The target was a GntR family transcriptional regulator from Alkalicoccobacillus gibsonii, possibly just one domain of it. Its site combined a stretch of helix with neighboring strands, and the binder was a nanobody. Computation, not measurement, supplied every structure and every verdict on whether a swap strengthened, weakened or maintained binding.

Target sequence: MVKYQHIAETIEMKITKNEPYYKGKLPVVETLMATYEVSKSTIIKSLAILEEKGLIYQVRGSGIYVRKPKRQSGYLKYPQYVLNEVNSDTDRVLETVKLTIQKPNRETAHLLELSDTDEIYYLERIHSIDGEVICIEKSFYNKKHVTYLNHEITTGSIIDYIKKAYGYQSIHFETYLNVDVLSNLEAKILGLNEKDPKITFNVMYYLPNYNPLGLTNLTYHYKRSTFHFQTTSG

Starting nanobody: EVQLVESGGGLVQPGGSLRLSCVGSGRTYSGYVGGWYRQAPGQEPEFLARILSQRIIIYADSVKGRFTISRDLAKSTVYLQMDYLKPEDTAVYYCNAISLYRNTEAWGQGTQVTVSS

Folding the sequences together gives this model.
């Protein structure tokens, strides 16, 4: 991970945790340079990442500011770039139901551009908040690129693991949101009725060269899910 | 293929306790989500409890606080501890296993629980 990406992630964490000096107006560039012991150009690159993510905005002659959601609570954070992130101050719990190596089914092989000799990791996790199930996760990772996963790794962010373990500076995400109805088995897992509504996210992951890395299907409990997005049109 | 076998049913007086066991045959119960249902004569099946993990358990309101689901992965067994039993709890109790991965659902043969003075 290059230095400016690490600094951007550190500042993002401080914003998310609502730390002092990161609640509204951020420290000036000179202070950030001193704090992180880096050049001005490195701080500028870090801030550009945060601005692209919709976390901050800059006002010439005034400063750098956190973009705060208008609603104070009652929503789930859904950053476009990280879907499997385990927030350090979140009450979201990830429980692994299944982790296995297998051949892909037809749809997965097509989406990940795999042959019939290729293998994937299949990962199934249940997400809960305050003891209440909110999400069923099904994830598929191309074993050519993710050569090792174990149960301990699945207690956290798989994408963060992949970046660190294999040295990727960035992972590209593509997300499709659907509204549909629950199958009988999905409903039983979520404690709902068959054909109750569901919100699904289908997320594709790509390596920096845009080769398919994996995909995740997220199925959310309709009564326990409100999602917040912030973007910038530049 | 997972096959499920319940045991531990029987006759008990009101206020008593029973512990049901559901043993899974085959490779492992660890890839399945275990649960319990019951059915009284002339009634629709009723969901009781489901264990998704050690930390994620769902109970029906009708049994919350009286019934406890647990599992022992090494023994491929799911348990239902039933306390403060009432005549209304009289039913055939079925264990259930779900695999979203296999898109399958398995049921045991059932065990009779009778609560009578």
């Amino acid at each position: 991970m290059v230095k400016y990406q690490h600094i951007a992630e550190t500042i993002e964490m401080k914003i998310t945790k609502n730390e002092p000096y990161y609640k509204g107006k951020l420290p000036v560039v000179e202070t950030l340079m001193a704090t992180y012991e880096v050049s001005k150009s490195t701080i500028i690159k870090s801030l550009a990442i945060l601005e692209e993510k919709g976390l901050i905005y800059q006002v010439r002659g005034s400063g750098i500011y956190v973009r705060k959601p208008k609603r104070q609570s009652g929503y789930l954070k859904y950053p476009q770039y990280v879907l499997n992130e385990v927030n350090s101050d979140t009450d979201r719990v990830l429980e692994t139901v299944k982790l296995t190596i297998q051949k892909p089914n037809r749809e997965t092989a097509h989406l990940l551009e795999l042959s019939d000799t290729d293998e994937i990791y299949y990962l199934e996790r249940i997400h809960s908040i305050d003891g209440e199930v909110i999400c069923i996760e099904k994830s598929f990772y191309n074993k050519k690129h993710v050569t090792y996963l174990n149960h301990e790794i699945t207690t956290g962010s798989i994408i963060d693991y992949i970046k660190k373990a294999y040295g990727y500076q960035s992972i590209h995400f593509e997300t499709y949101l659907n509204v549909d109805v629950l199958s009988n088995l999905e409903a039983k897992i979520l404690g709902l009725n068959e054909k109750d509504p569901k919100i699904t996210f289908n997320v594709m992951y790509y390596l920096p060269n845009y080769n398919p890395l994996g995909l995740t299907n997220l199925t959310y409990h309709y009564k326990r899910s409100t999602f917040h997005f912030q973007t910038t049109s530049g | 293929e997972v096959q499920l076998v319940e045991s531990g049913g029987g006759l008990v007086q009101p206020g008593g306790s029973l512990r049901l066991s559901c043993v899974g045959s085959g490779r492992t119960y660890s890839g399945y989500v275990g649960g319990w249902y019951r059915q009284a004569p002339g009634q629709e099946p009723e969901f009781l409890a489901r264990i998704l993990s050690q930390r994620i358990i769902i109970y029906a309101d009708s049994v919350k606080g009286r019934f406890t689901i647990s599992r022992d992965l090494a023994k491929s067994t799911v348990y239902l501890q039933m306390d403060y039993l009432k005549p209304e709890d009289t039913a055939v109790y079925y264990c259930n296993a779900i695999s979203l991965y296999r898109n399958t659902e398995a049921w045991g043969q059932g065990t009779q629980v009778t609560v009578s003075s």

Residues are numbered sequentially along each chain, without an antibody numbering scheme. The target's helix presented L185, K188 and I189, while its strands mixed greasy I126 and I136 with charged E95, K98, E124 and K138. The nanobody engaged this surface mainly through its CDR2 and CDR3 loops.

## Step 1: I58Q

The binder's I58, in CDR2, only grazed target V133, K188, I189 and G191. Swapping it for glutamine was predicted to boost binding, and the variant became the running best.

Q58 hydrogen-bonded to the backbone of target I189, probably a better use of this position, since an isoleucine side chain cannot form such a bond. Elsewhere, binder L52 reached target I189, binder G31 made a backbone hydrogen bond with target V97, and binder L100 traded packing against target K138 for a backbone hydrogen bond.

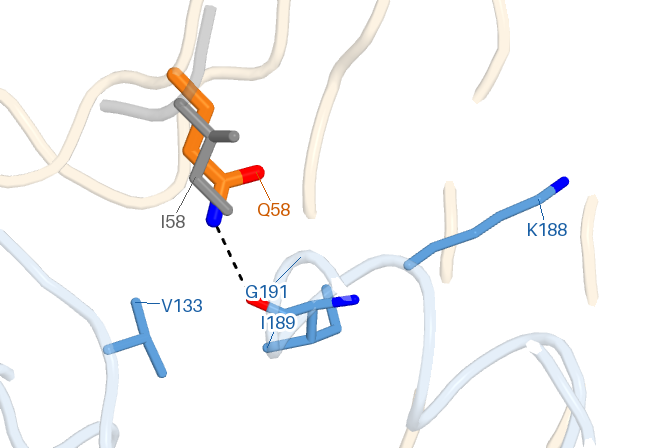
I58Q beside target V133, K188, I189 and G191, with the old side chain gray, the new one orange and target residues blue. These views use one predicted model apiece and draw its polar contacts as dashes; the text counts only contacts that most of the models share.

## Step 2: L100F

In CDR3, L100 nestled among target E124, I136, L185 and I189, besides bonding to K138. Phenylalanine here brought a large predicted loss and was dropped.

The variant could not be placed reliably on the target. Both side chains are hydrophobic, so the trouble was probably shape: a broad, rigid ring may not fit where leucine did.

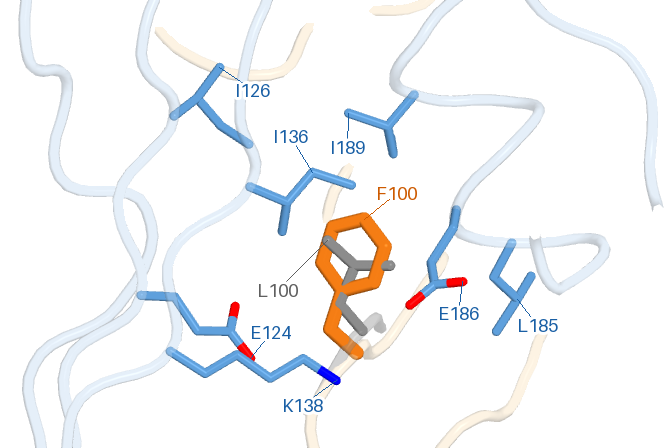
L100F among target E124, I126, I136, K138, L185 and I189.

## Step 3: G31K and S53K

Lysines replaced CDR1's G31, whose backbone bonded to target V97, and CDR2's S53, which hydrogen-bonded to target E95. The pair ranked far worse, leaving the running best unchanged.

No trustworthy complex emerged. Long, positive side chains may have crowded the strand or been repelled by target K98, but neither swap could be blamed individually.

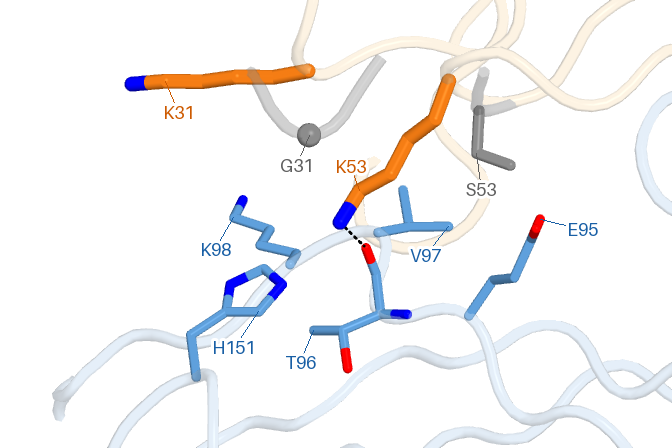
G31K and S53K near target E95, T96, V97 and K98.

## Step 4: N96Q

The binder's N96, in CDR3, just brushed target K188. Lengthening it to glutamine was predicted to impair binding, so asparagine stayed.

Q96 touched K188 just as lightly. Binder Y101 gained a backbone hydrogen bond to target E124, but binder G31 lost its bond to target V97 and binder L100 left target I136. The cost may therefore have been indirect, through a shift in the loops.

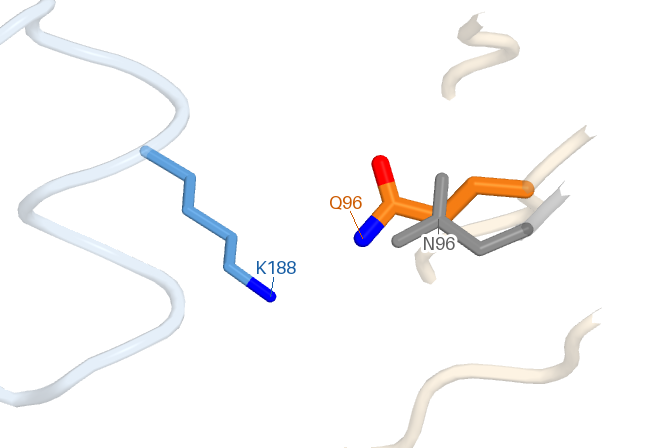
N96Q next to target K188.

## Step 5: L52K

CDR2's L52 lay against target I126 and I189. With lysine in its place, the design ranked far worse and was discarded.

The modelling found no convincing pose. A charge between two isoleucines would give up water without gaining a partner, which plausibly explains the result.

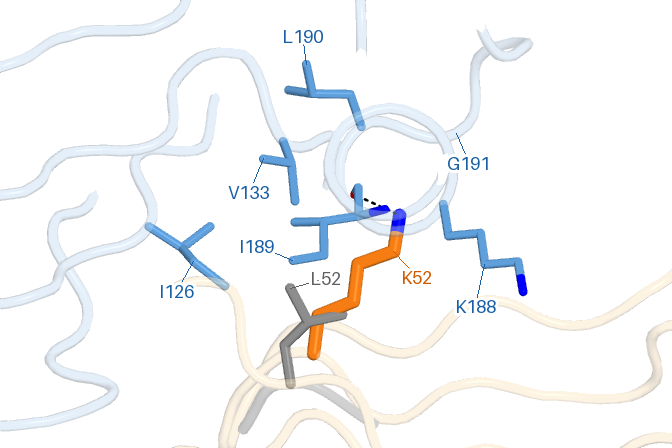
L52K with target I126, V133, K188 and I189.

## Step 6: E105W

E105, in CDR3, rested on target L185 and formed a salt bridge with target K188. Tryptophan was predicted to diminish binding sharply, and glutamate was retained.

The variant's position on the target was uncertain. Removing the lysine's charge partner and adding a bulky ring could both have contributed.

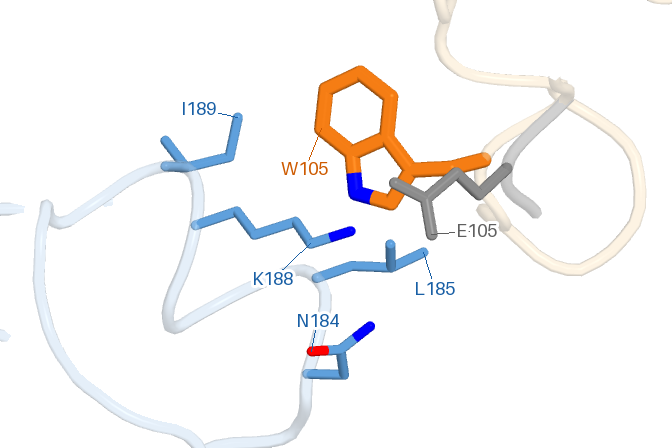
E105W laid onto the earlier design's pose, beside target N184, L185, K188 and I189.

## Step 7: Y101D

CDR3's Y101 contacted target K98 and Y122 and hydrogen-bonded to target Q102. The swap to aspartate gave a predicted gain and entered the running best.

D101 gave up the Q102 contact but still touched Y122 and K98, now forming a salt bridge with the lysine. Charge pairing was apparently worth more here than the ring's larger surface.

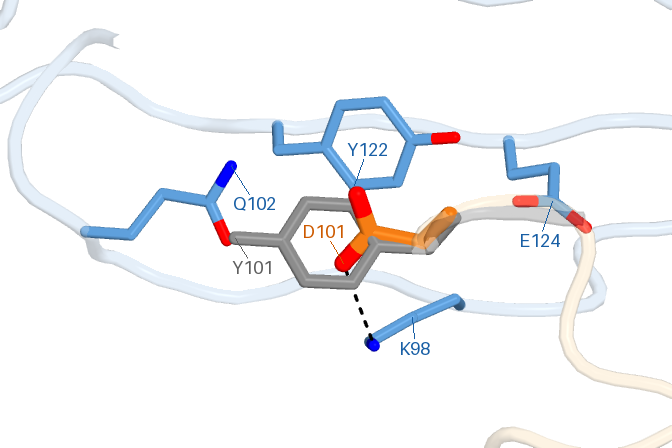
Y101D near target K98, Q102, Y122 and E124.

## Step 8: Y29F, S53T and N103D

Of these binder residues, Y29 in CDR1 had no lasting contact with the target, S53 hydrogen-bonded to target E95, and N103 in CDR3 skimmed target L185. Together the swaps ranked better, and all three were carried forward.

The contacts were essentially unchanged, with T53 preserving the bond to E95. They did not explain the result, and no single swap could take the credit.

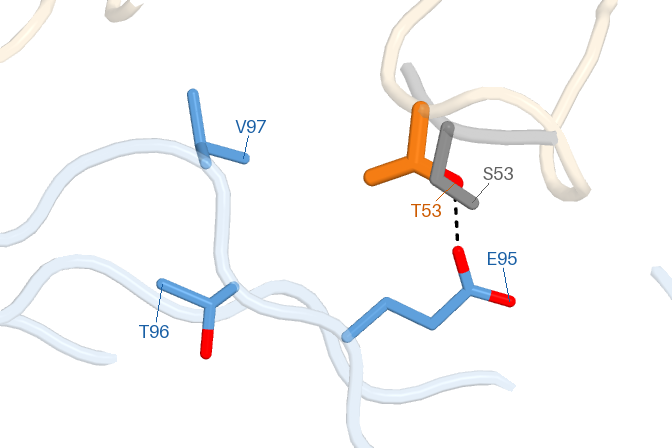
S53T beside target E95, T96 and V97.

## Step 9: G31D

By now, the binder's G31 only lightly touched target V97 and K98. Aspartate left predicted binding about the same, so the running best kept glycine.

D31 leaned against K98 without forming a salt bridge. Binder D101 gained a hydrogen bond to target Q102, while binder L100 exchanged its bond to target K138 for packing. These small changes may have cancelled out.

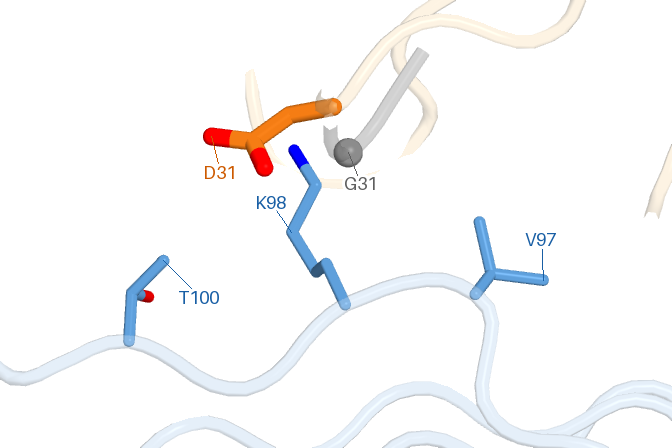
G31D near target V97, K98 and T100.

## Step 10: G31A, L52N and L100A

This step altered the binder's lightly engaged G31 and two leucines: L52, against target I126 and I189, and L100, among target E124, I136, L185 and I189. The combination was predicted to impair binding severely and was set aside.

No dependable pose was found. Making one leucine polar and shortening the other probably removed much of the hydrophobic contact, though the three effects could not be separated.

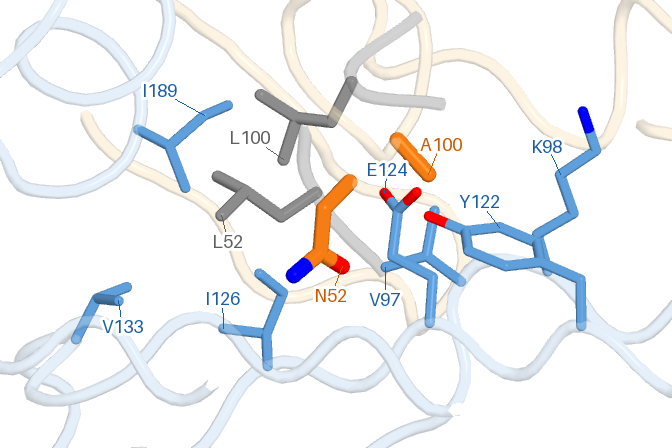
L52N and L100A laid onto the earlier design's pose, with target residues including E124, I126, V133 and I189.

## Step 11: T53Y, I56K and L100K

In CDR2, T53 bonded to target E95, and I56 lay against target E95 and I126. Both were swapped, along with L100 in its largely greasy pocket. A large predicted loss followed, and none of the swaps was kept.

The complex could not be modelled with confidence. Lysines beside hydrophobic surface, or a ring replacing a small hydrogen-bonding residue, were each plausible causes.

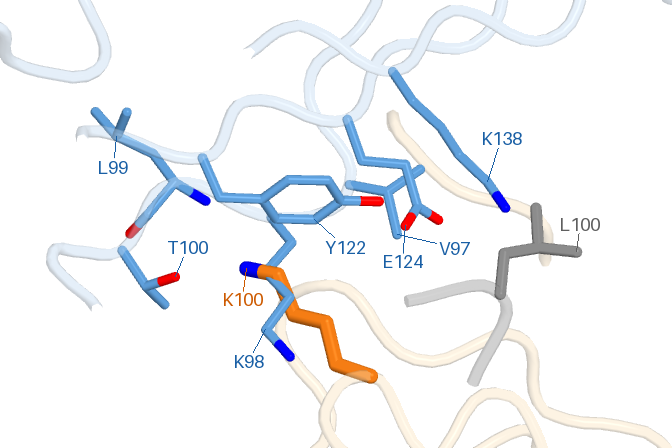
L100K laid onto the earlier design's pose, with target residues including K98, Y122, E124 and K138.

## Step 12: R55Y and I98V

CDR2's R55 formed a salt bridge with target E95, and CDR3's I98 covered target L185 and K188. The double swap ranked far worse and was not adopted.

Y55 still touched E95 but could not pair with its charge, while the shorter V98 kept L185 and lost K188. Either loss, or both, could have been responsible.

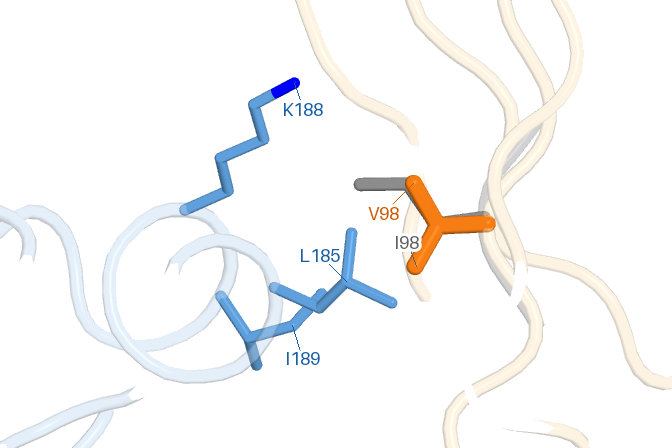
I98V against target L185, K188 and I189.

## Step 13: L100E

Glutamate alone was tried at the binder's L100, whose neighbors remained target E124, I136, K138, L185 and I189. This was predicted to diminish binding greatly, so the running best stood.

There was no credible pose to inspect. Although K138 offered a positive charge nearby, glutamate would probably have faced both the like charge of E124 and hydrophobic surroundings.

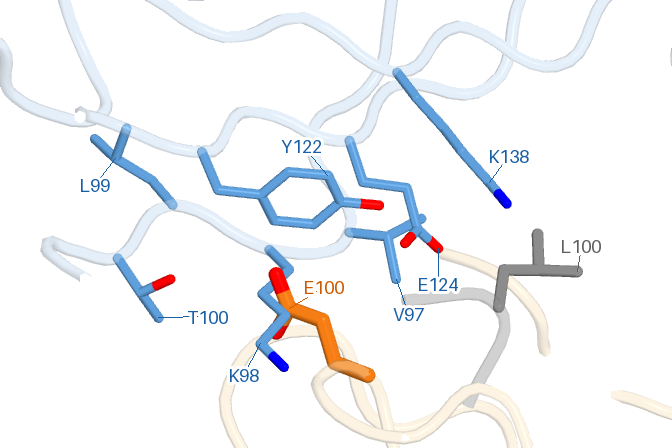
L100E laid onto the earlier design's pose, with target residues including K98, Y122, E124 and K138.

## Step 14: L100V

The same leucine, spanning the target's strands and helix, was next swapped for valine. The result was a large predicted loss, and leucine again stayed.

V100 touched only target K138, losing the backbone bond and the contacts with E124, I136, L185 and I189. Taken with phenylalanine and glutamate, this suggested that the pocket needed leucine's reach and shape as well as its hydrophobicity.

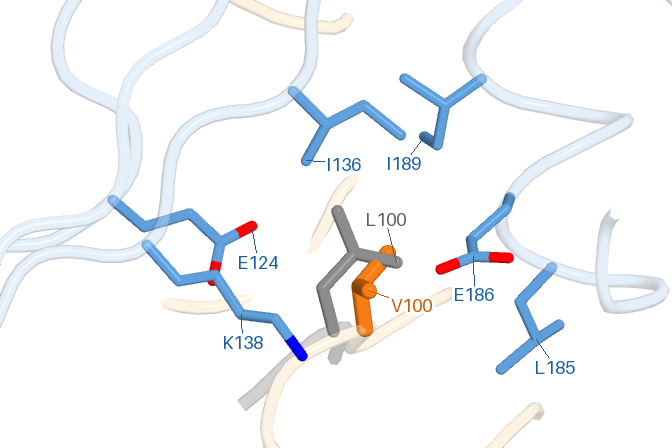
L100V among target E124, I136, K138, L185 and I189.

## Step 15: I56T and S99D

CDR2's I56 sat against target E95 and I126, while CDR3's S99 made only glancing contact with target L185. The two swaps were predicted to improve binding and joined the running best.

T56 kept the I126 contact and hydrogen-bonded to E95, its methyl and hydroxyl groups suiting a half-greasy, half-polar spot. D99 formed a salt bridge with target K98. Binder D101 added hydrogen bonds to target Q102 and E124, the latter involving backbone, although binder L100 lost target I136. Either swap may have driven the gain.

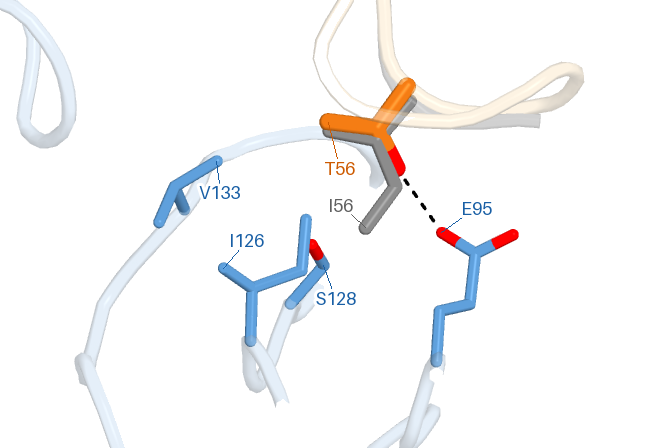
I56T beside target E95, I126, S128 and V133.

## Step 16: D99N and D101T

Both binder aspartates formed salt bridges with target K98, and D101 also contacted target Q102, Y122 and E124. Neutralizing the pair ranked worse, so both were retained.

N99 had no persistent contact, while T101 hydrogen-bonded to K98 and E124 and stayed against Y122. Binder G31's bond to target V97 and binder L100's contact with target L185 disappeared, as did the close approach of binder R102 to the like-charged K98. Neutral hydrogen bonds apparently did not make up for the salt bridges.

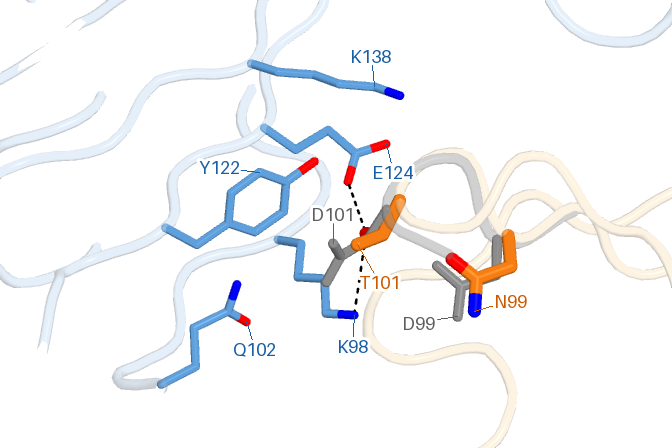
D99N and D101T near target K98, Q102, Y122, E124 and K138.

## Step 17: T28G

The binder's T28, in CDR1, did not consistently touch the target. With glycine the design ranked about the same, and the running best was kept.

G28 likewise stayed clear. The backbone bond between binder G31 and target V97 vanished, suggesting that it contributed little.

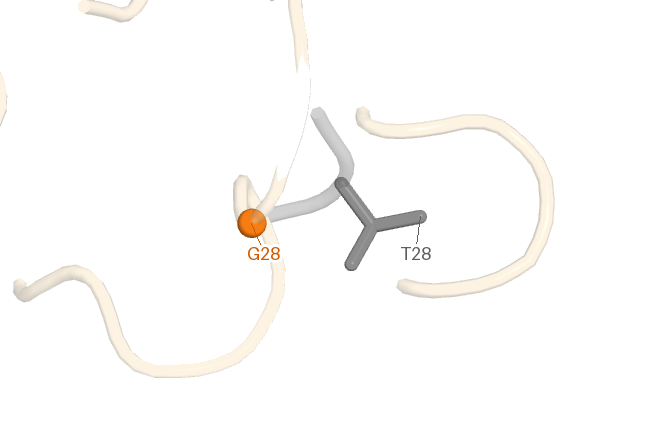
T28G with the old binder laid onto the new pose and no target residue close enough to draw.

## The final design

The best design overall came from step 15 and carried Y29F, S53T, I56T, I58Q, S99D, Y101D and N103D. It ranked far better than the start, and its interface was predicted with confidence.

Final nanobody: EVQLVESGGGLVQPGGSLRLSCVGSGRTFSGYVGGWYRQAPGQEPEFLARILTQRTIQYADSVKGRFTISRDLAKSTVYLQMDYLKPEDTAVYYCNAIDLDRDTEAWGQGTQVTVSS

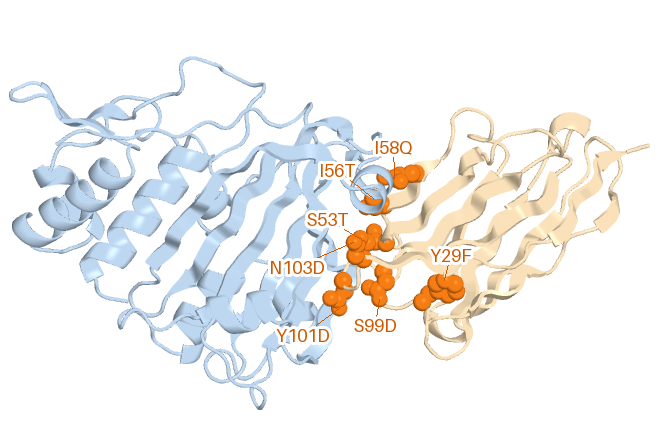
The whole final complex, with the target pale blue, the binder pale orange and side chains that differ from the start as orange spheres.

## What this target wants

The predictions favor a closely fitted hydrophobic center: binder L100 against target L185 and I189, and binder L52 against target I126 and I189. Binder V33 and I98 extend that contact along the helix.

Around this center, they favor matched polar partners. Target K98 suits acidic side chains at binder positions 101 and probably 99. Target K188 pairs with binder E105, while binder R50 and Q58 hydrogen-bond to the backbone of target K188 and I189, respectively. Target E95 is met by small hydroxyl-bearing residues at binder positions 53 and 56, with R55 alongside, though these swaps were only tested in combinations.

The predictions argue against making leucine 100 larger, smaller or charged, putting lysine at binder position 52, replacing E105 with a bulky ring, lengthening N96, or neutralizing both aspartates facing target K98. In CDR1, glycine at 28 and aspartate at 31 were tolerated but brought no predicted gain.